How does a binder grip a surface that offers so little to hydrogen-bond with? The site here is a helical face rich in alanine and leucine, flanked by a proline-containing loop and a few charged residues. Alanines leave the helix backbone close to the surface, so a partner has to match a shallow, largely nonpolar shape.

The target is a Rap1a immunity protein domain-containing protein from Pseudoduganella plicata, possibly just one domain of it: MTGQRLIHDMKADPRTGHNAVQRERAMGYLDGVMDAGAGTIWCPGRKDIPHELNYEVTDDIALLGPEKLKGNAAQLVLAALAAHYPCKPSRGKQ

The starting binder is a nanobody: QVQLQESGGGLVQAGGSLRVSCAASGRTSDILFTAWFRQAPGKEREFLAAMVLGVLTSYGDSVRGRFTISRDYAKNSVDLQLDGLRPEDTAVYYCAASSLVISARRSSAYEYWGQGTQVTVSS

Backbone model:
């Protein structure tokens, strides 16, 4: 899905049953993308992965311009996570 | 497809500042990651900072608080402000970029590299 579709589905008013279903599917999409990149693209670094991490990432993506929002949502999600939760390099202490 | 050119290196006294710039040309609209690395003789390349999605920033542990990554929209460049410089900051400073989603701190993951700019800090 596109970044624009992800944001739309995550931010849709949940008071309608249709919107609630779309939001749950978008949450599952986010969870799957995050799991696929964990430990390689991004690293949580602490035991507490916030259950609000889906919204944190969605808010980052919502700040992007329309050109980037036409892009692949999975790439946007993983890039944002790589920025906020970087993996430590394997280099020694300096 | 993408060409990177660093500038702004030079000689500076300890405690001084420099600004290094990375100008990108070619197919730059697909770039997801722009990063600064440095390499001193006999050492591995060290991650300094990244600009991600054009807006998000990430910093290496050794330079947090001293170096600042930013975009210069007038120059269409990604710049690294080097403050509080020490002799151990002496290195060649490299700009790197990727159109792929990568581990931001891993130098071997980056597709495009500049030629580097020398920064020398005297005591």
């Amino acid at each position: 899905m596109t970044g624009q579709r992800l944001i739309h589905d995550m931010k849709a008013d949940p008071r309608t049953g249709h919107n609630a279903v779309q939001r749950e599917r978008a949450m599952g999409y986010l969870d799957g993308v995050m799991d696929a990149g964990a430990g390689t693209i991004w690293c949580p670094g602490r035991k507490d992965i916030p259950h609000e991490l889906n919204y944190e990432v969605t808010d980052d993506i919502a700040l992007l311009g329309p050109e980037k929002l036409k892009g692949n949502a999975a790439q946007l999600v993983l890039a944002a996570l790589a920025a906020h939760y970087p993996c430590k390099p394997s280099r020694g202490k300096q | 497809q993408v060409q990177l050119q660093e500038s702004g290196g030079g000689l500076v006294q300890a405690g001084g500042s420099l600004r290094v710039s990375c100008a990108a040309s070619g197919r730059t609209s697909d770039i997801l990651f722009t990063a600064w690395f440095r390499q001193a003789p006999g050492k591995e390349r060290e991650f300094l900072a990244a600009m991600v999605l054009g807006v998000l920033t990430s910093y290496g542990d050794s330079v947090r608080g001293r170096f600042t990554i930013s975009r210069d929209y007038a120059k269409n460049s990604v710049d690294l402000q080097l403050d509080g410089l020490r002799p151990e900051d002496t290195a060649v400073y490299y700009c790197a970029a990727s159109s792929l989603v990568i581990s931001a701190r891993r130098s071997s993951a980056y597709e495009y590299w500049g030629q580097g700019t020398q920064v020398t800090v005297s005591s």

Numbering runs sequentially along each chain rather than following an antibody scheme. Every structure and binding effect here is computed, not measured.

Initially, the binder's F33 (CDR1) and V52, L53 and L56 (CDR2) cover the target's alanines A79, A80, A82 and A83. In CDR3, V101 meets target I41, Q75 and L78, and R105 lies against target P86 and P89. Each design is built on, and compared with, the best so far, called the template.

## Design 1: S58L, I102M

Problem: What do S58L in CDR2 and I102M in CDR3 do together?

Solution: The pair is computed to be very unfavorable. Binder S58 donates a hydrogen bond to the backbone of target A83, which leucine's side chain cannot do, while I102 only grazes target I41 and A82. No reliable complex emerges, so the cause stays uncertain.

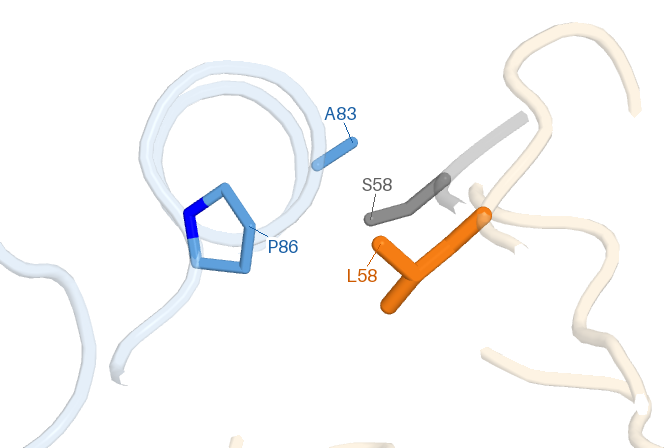
S58L near target A83 and P86, with the old side chain gray, the new one orange and target residues blue. In every panel, a dashed line is a polar contact in that particular model; a bond that most other predictions lack is treated as absent in the text.

## Design 2: S29N, V52F, L53Y, V101I

Problem: How does the binder fare with S29N in CDR1, V52F and L53Y in CDR2, and V101I in CDR3?

Solution: It is far less likely to bind, by the model. In the template, V52 rests on target A79 and A83, and L53 on target L64, A79 and A80. Aromatic rings may be too bulky there, but with four substitutions and no dependable pose, that is a guess.

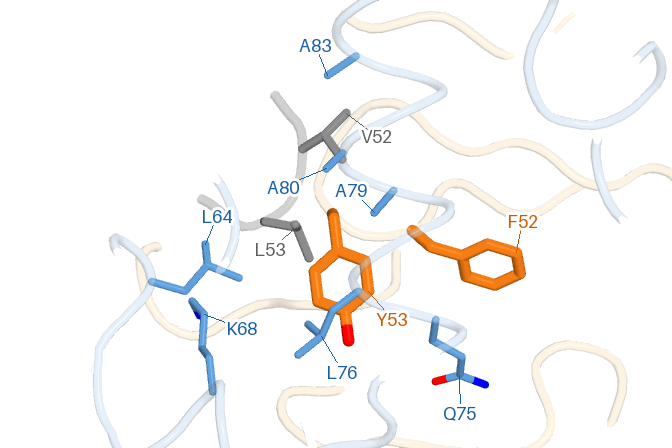
L53Y and V52F beside target L64, A79, A80 and A83.

## Design 3: L53M, S58N, V101N, R105L

Problem: What follows from L53M and S58N in CDR2, with V101N and R105L in CDR3?

Solution: Predicted affinity decreases sharply, and the model cannot place the binder with confidence. All four positions touch the target in the template. V101N is one suspect, since it offers a polar amide to the greasy target residues I41 and L78.

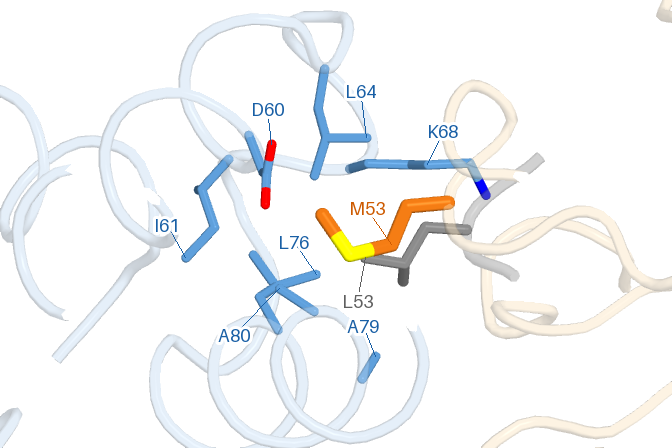
L53M among target L64, L76, A79 and A80.

## Design 4: I31D, L53I, V55R, T57F

Problem: What if I31D in CDR1 joins L53I, V55R and T57F in CDR2?

Solution: The set is predicted to be very harmful, leaving no trustworthy pose. Binder I31, V55 and T57 only brush the target, whereas L53 is well seated. Isoleucine branches closer to the backbone than leucine and might fit that seat poorly, though nothing isolates it.

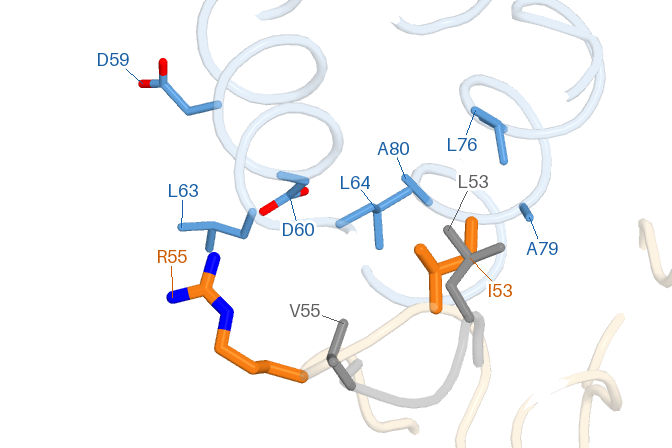
L53I and V55R laid onto the earlier design's pose, near target L63, L64, A79 and A80.

## Design 5: V55R

Problem: What does V55R do alone?

Solution: It is predicted to be harmless, with no clear gain, so the template stays. Valine barely reaches target L64; arginine lies against both L63 and L64, probably using the hydrocarbon part of its long side chain. Binder I31 also gains a backbone hydrogen bond to target K68. By itself, then, V55R does not account for design 4.

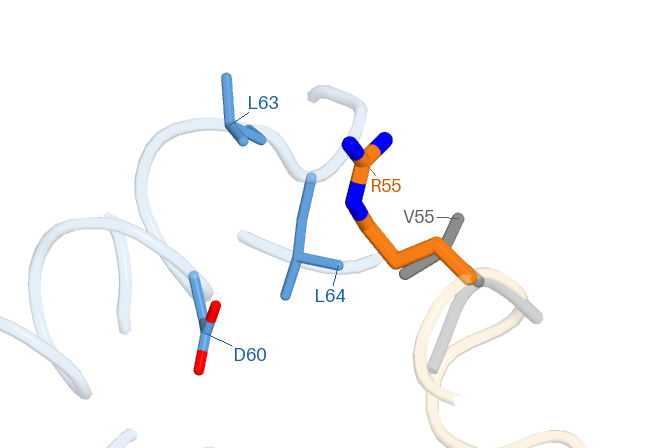
V55R beside target D60, L63 and L64.

## Design 6: L56D, T57Y

Problem: How do the neighboring CDR2 substitutions L56D and T57Y fare?

Solution: Predicted affinity decreases, and the binder adopts a different pose. L56 covers target D60, A80 and A83, but aspartate ends up just skimming target S90 and R91. Y57 hydrogen-bonds to the backbone of target I41 and leans on A82 and P86. Plausibly, a carboxylate is unwelcome between alanines and another acid, and the tyrosine's new contacts cannot compensate.

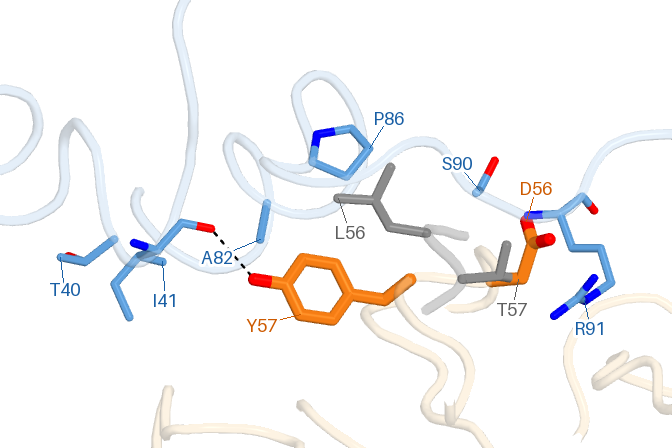
L56D and T57Y with target I41, A82, P86, S90 and R91, the old binder laid onto the new pose.

## Design 7: S58Y, R105G

Problem: What happens when S58Y is paired with R105G?

Solution: The model finds this design much less likely to bind and gives no credible pose. Tyrosine replaces the serine that bonds to target A83, and glycine removes the side chain covering target P86 and P89 while probably loosening CDR3. Either could matter.

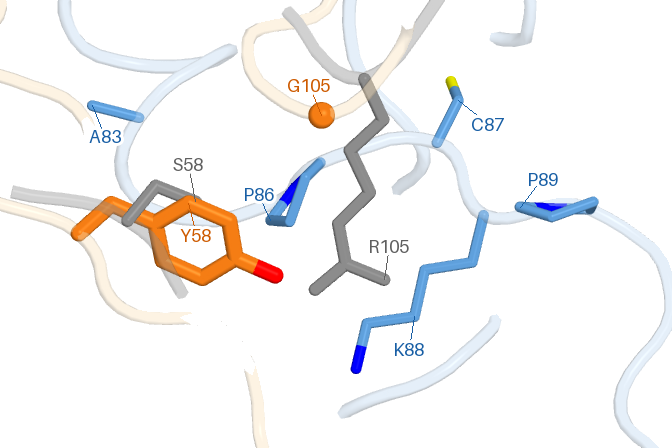
S58Y and R105G near target A83, P86, K88 and P89.

## Design 8: S58Y, R105L

Problem: And when S58Y is paired with R105L?

Solution: Predicted affinity increases, and this becomes the template. Y58 trades the hydrogen bond to target A83 for contact with P86, while L105 sits against target P86 and K88. Only position 105 differs from design 7, so leucine is strongly preferred to glycine here. It probably suits the proline ring and lysine's hydrocarbon stem, and it removes a positive charge near that lysine.

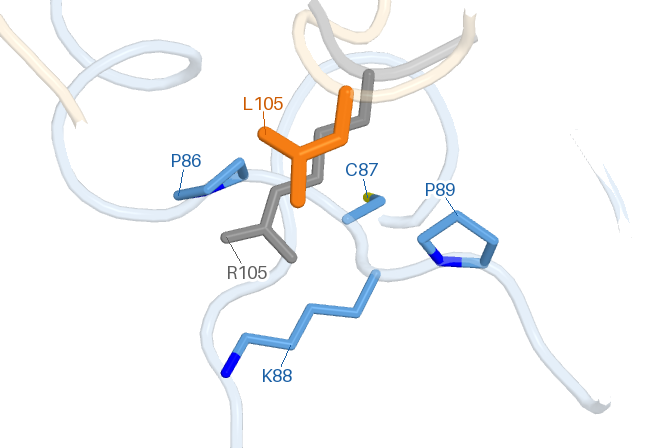
R105L beside target P86, C87, K88 and P89.

## Design 9: L53E, L56N, V101I, L105F

Problem: How does the new template take L53E and L56N in CDR2, plus V101I and L105F in CDR3?

Solution: The combination is computed to be strongly unfavorable, with no convincing complex. Two leucines covering the target's alanines turn polar, a likely cost. The larger side chains facing target I41 and P86 may also contribute.

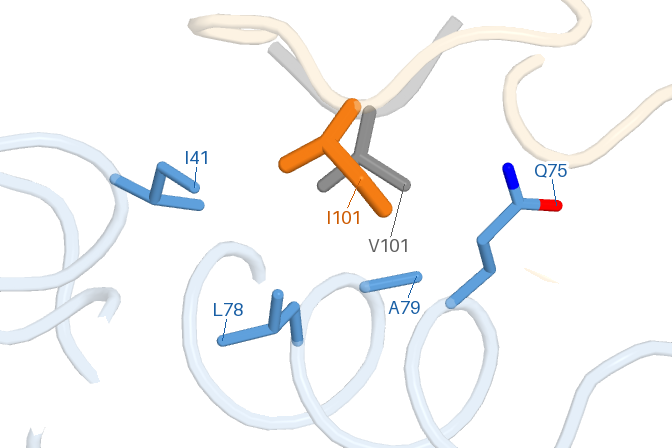
V101I among target I41, Q75, L78 and A79.

## Design 10: S103P

Problem: What does S103P do in CDR3?

Solution: The binder is more likely to bind, by the model, and the proline is carried forward. Contacts do not explain it: serine lightly touches target T40, I41 and C87, and proline only the first two. Proline restricts the backbone, so it may hold the loop in a useful shape.

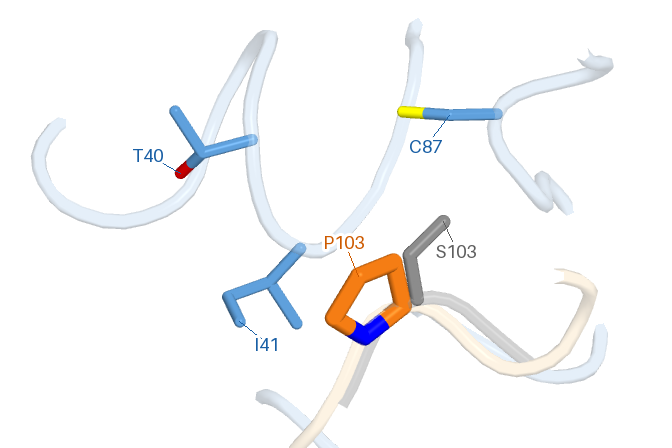
S103P near target T40, I41 and C87.

## Design 11: V55R, A104V, S108E, E111Q

Problem: What comes of V55R together with A104V, S108E and E111Q in CDR3?

Solution: The group is predicted to be helpful, and all four enter the template. R55 rests on target L63. Where A104 grazes target A82, V104 presses against P86, adding nonpolar cover to the proline. Binder S29 and I31 gain backbone hydrogen bonds to target K68, while positions 108 and 111 make no lasting contact before or after. No single substitution can claim the gain.

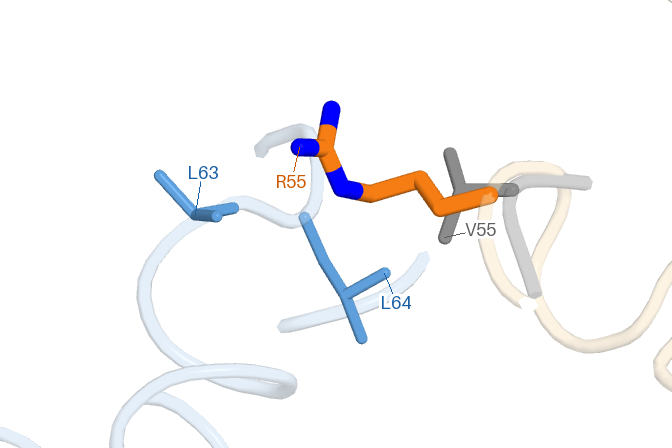
V55R beside target L63 and L64.

## Design 12: L53R, Y58N

Problem: What is the effect of L53R and Y58N in CDR2?

Solution: Predicted affinity decreases steeply. R53 keeps contact with target L64 but gives up A79 and A80. N58 bonds to the backbone of target A83, replacing tyrosine's contact with P86 and the hydrogen bond it has by now formed with K88. Binder I31 loses its bond to target K68. Uncovering the alanines is a plausible cause, though two changes are in play.

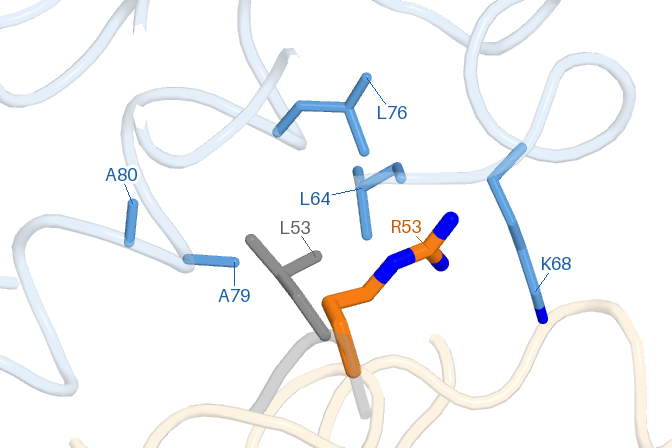
L53R near target L64, L76, A79 and A80.

## Design 13: L56I

Problem: Does L56I make a difference?

Solution: It is computed to be about neutral and is not kept. Isoleucine touches the same target residues as leucine: D60, A80, A83 and H84. Elsewhere, binder V104 gains contact with target A82 and binder S29 loses its bond to target K68. Position 56 seems to accept either aliphatic shape.

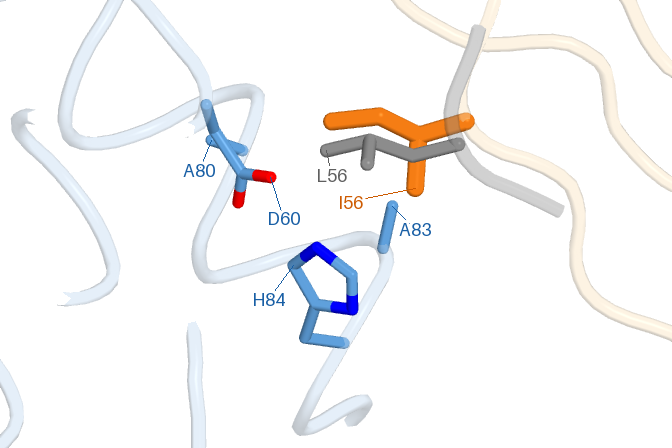
L56I against target D60, A80, A83 and H84.

## Design 14: V52Q

Problem: What does V52Q do in CDR2?

Solution: This one substitution is predicted to be severely harmful. Valine spans target A79 and A83, but glutamine keeps only A83. Binder F33 also loses target A82, and binder L56 loses target H84. A longer, polar side chain apparently fits these alanines badly and unsettles its neighbors.

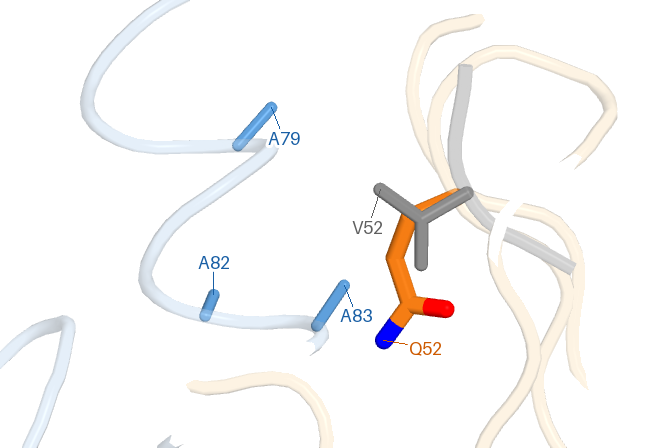
V52Q facing target A79, A82 and A83.

## Design 15: S29E, Y58W, V104L, L105D

Problem: What about S29E in CDR1, Y58W in CDR2, and V104L and L105D in CDR3?

Solution: By the model, binding becomes far less likely, and the pose shifts. D105 forms a salt bridge with target K88 but leaves P86, as does L104. W58 stays on P86 without bonding to K88. Binder E29 lands near the like-charged target E67, and binder F33 loses target A82. The salt bridge does not offset these changes, among which lost cover on the proline may be important.

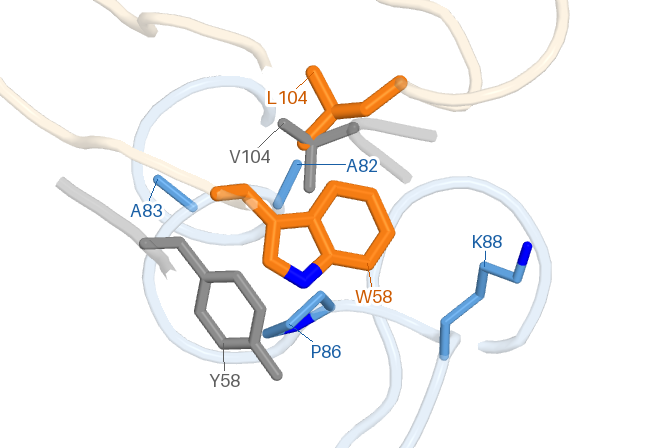
Y58W and V104L near target A82, A83, P86 and K88.

## Design 16: Y58V

Problem: What does Y58V change?

Solution: Predicted affinity holds roughly steady, and the template keeps tyrosine. Valine settles on target A83 and gives up both P86 and the hydrogen bond to K88. Tyrosine's contacts therefore look replaceable, perhaps because binder V104 and L105 already cover the proline.

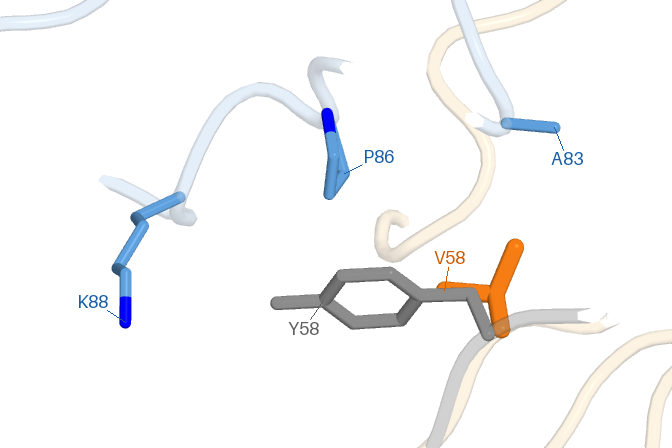
Y58V with target A83, P86 and K88.

## Design 17: S29D

Problem: How does S29D fare in CDR1?

Solution: The substitution is computed to be essentially neutral and is not adopted. The backbone hydrogen bond to target K68 fades to a glancing contact. As in design 13, that bond appears dispensable.

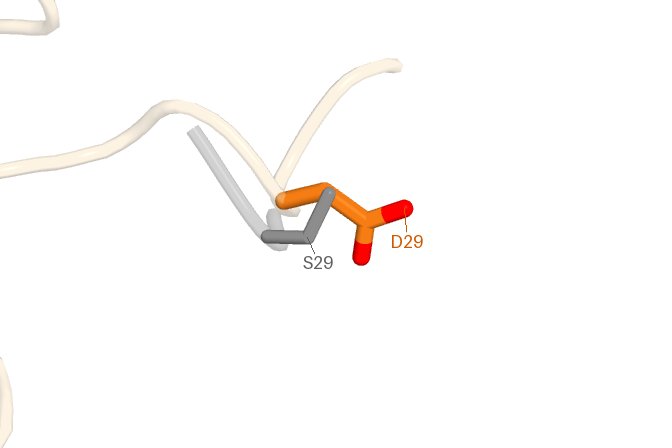
S29D, with no target residue close enough to be drawn.

## What the target wants

The best overall is design 11, which the model finds far more likely to bind than the start, with a confidently predicted interface. It carries V55R, S58Y, S103P, A104V, R105L, S108E and E111Q: QVQLQESGGGLVQAGGSLRVSCAASGRTSDILFTAWFRQAPGKEREFLAAMVLGRLTYYGDSVRGRFTISRDYAKNSVDLQLDGLRPEDTAVYYCAASSLVIPVLRSEAYQYWGQGTQVTVSS

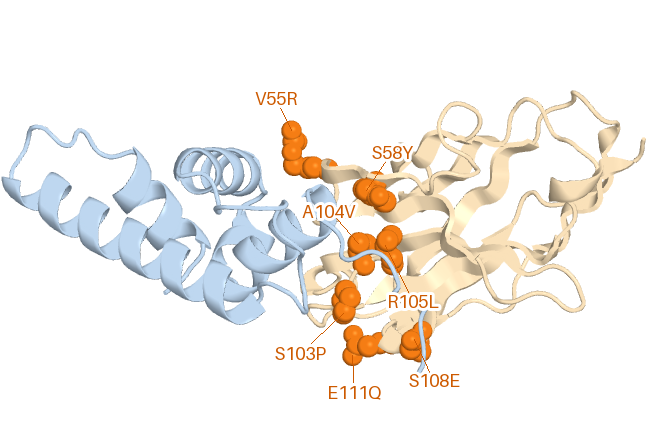
The final complex, target pale blue and binder pale orange, with side chains that differ from the start as orange spheres.

The predictions favor keeping a nonpolar core over the target's alanines: binder F33, compact V52, L53, and leucine or isoleucine at 56, with V101 against target I41 and L78. Every design altering L53 or V101 is computed to be much worse, although each includes other changes.

At the target's P86 and K88, the predictions favor leucine at binder position 105, supported by valine at 104 and proline at 103. The edges look more forgiving: position 58 takes tyrosine or valine, 55 valine or arginine, and 29 serine or aspartate.

They disfavor glutamine at 52 and glycine at 105 and, less certainly, other polar or bulky side chains over the alanines. Above all, they favor preserving close nonpolar packing over trading it for a hydrogen bond or salt bridge.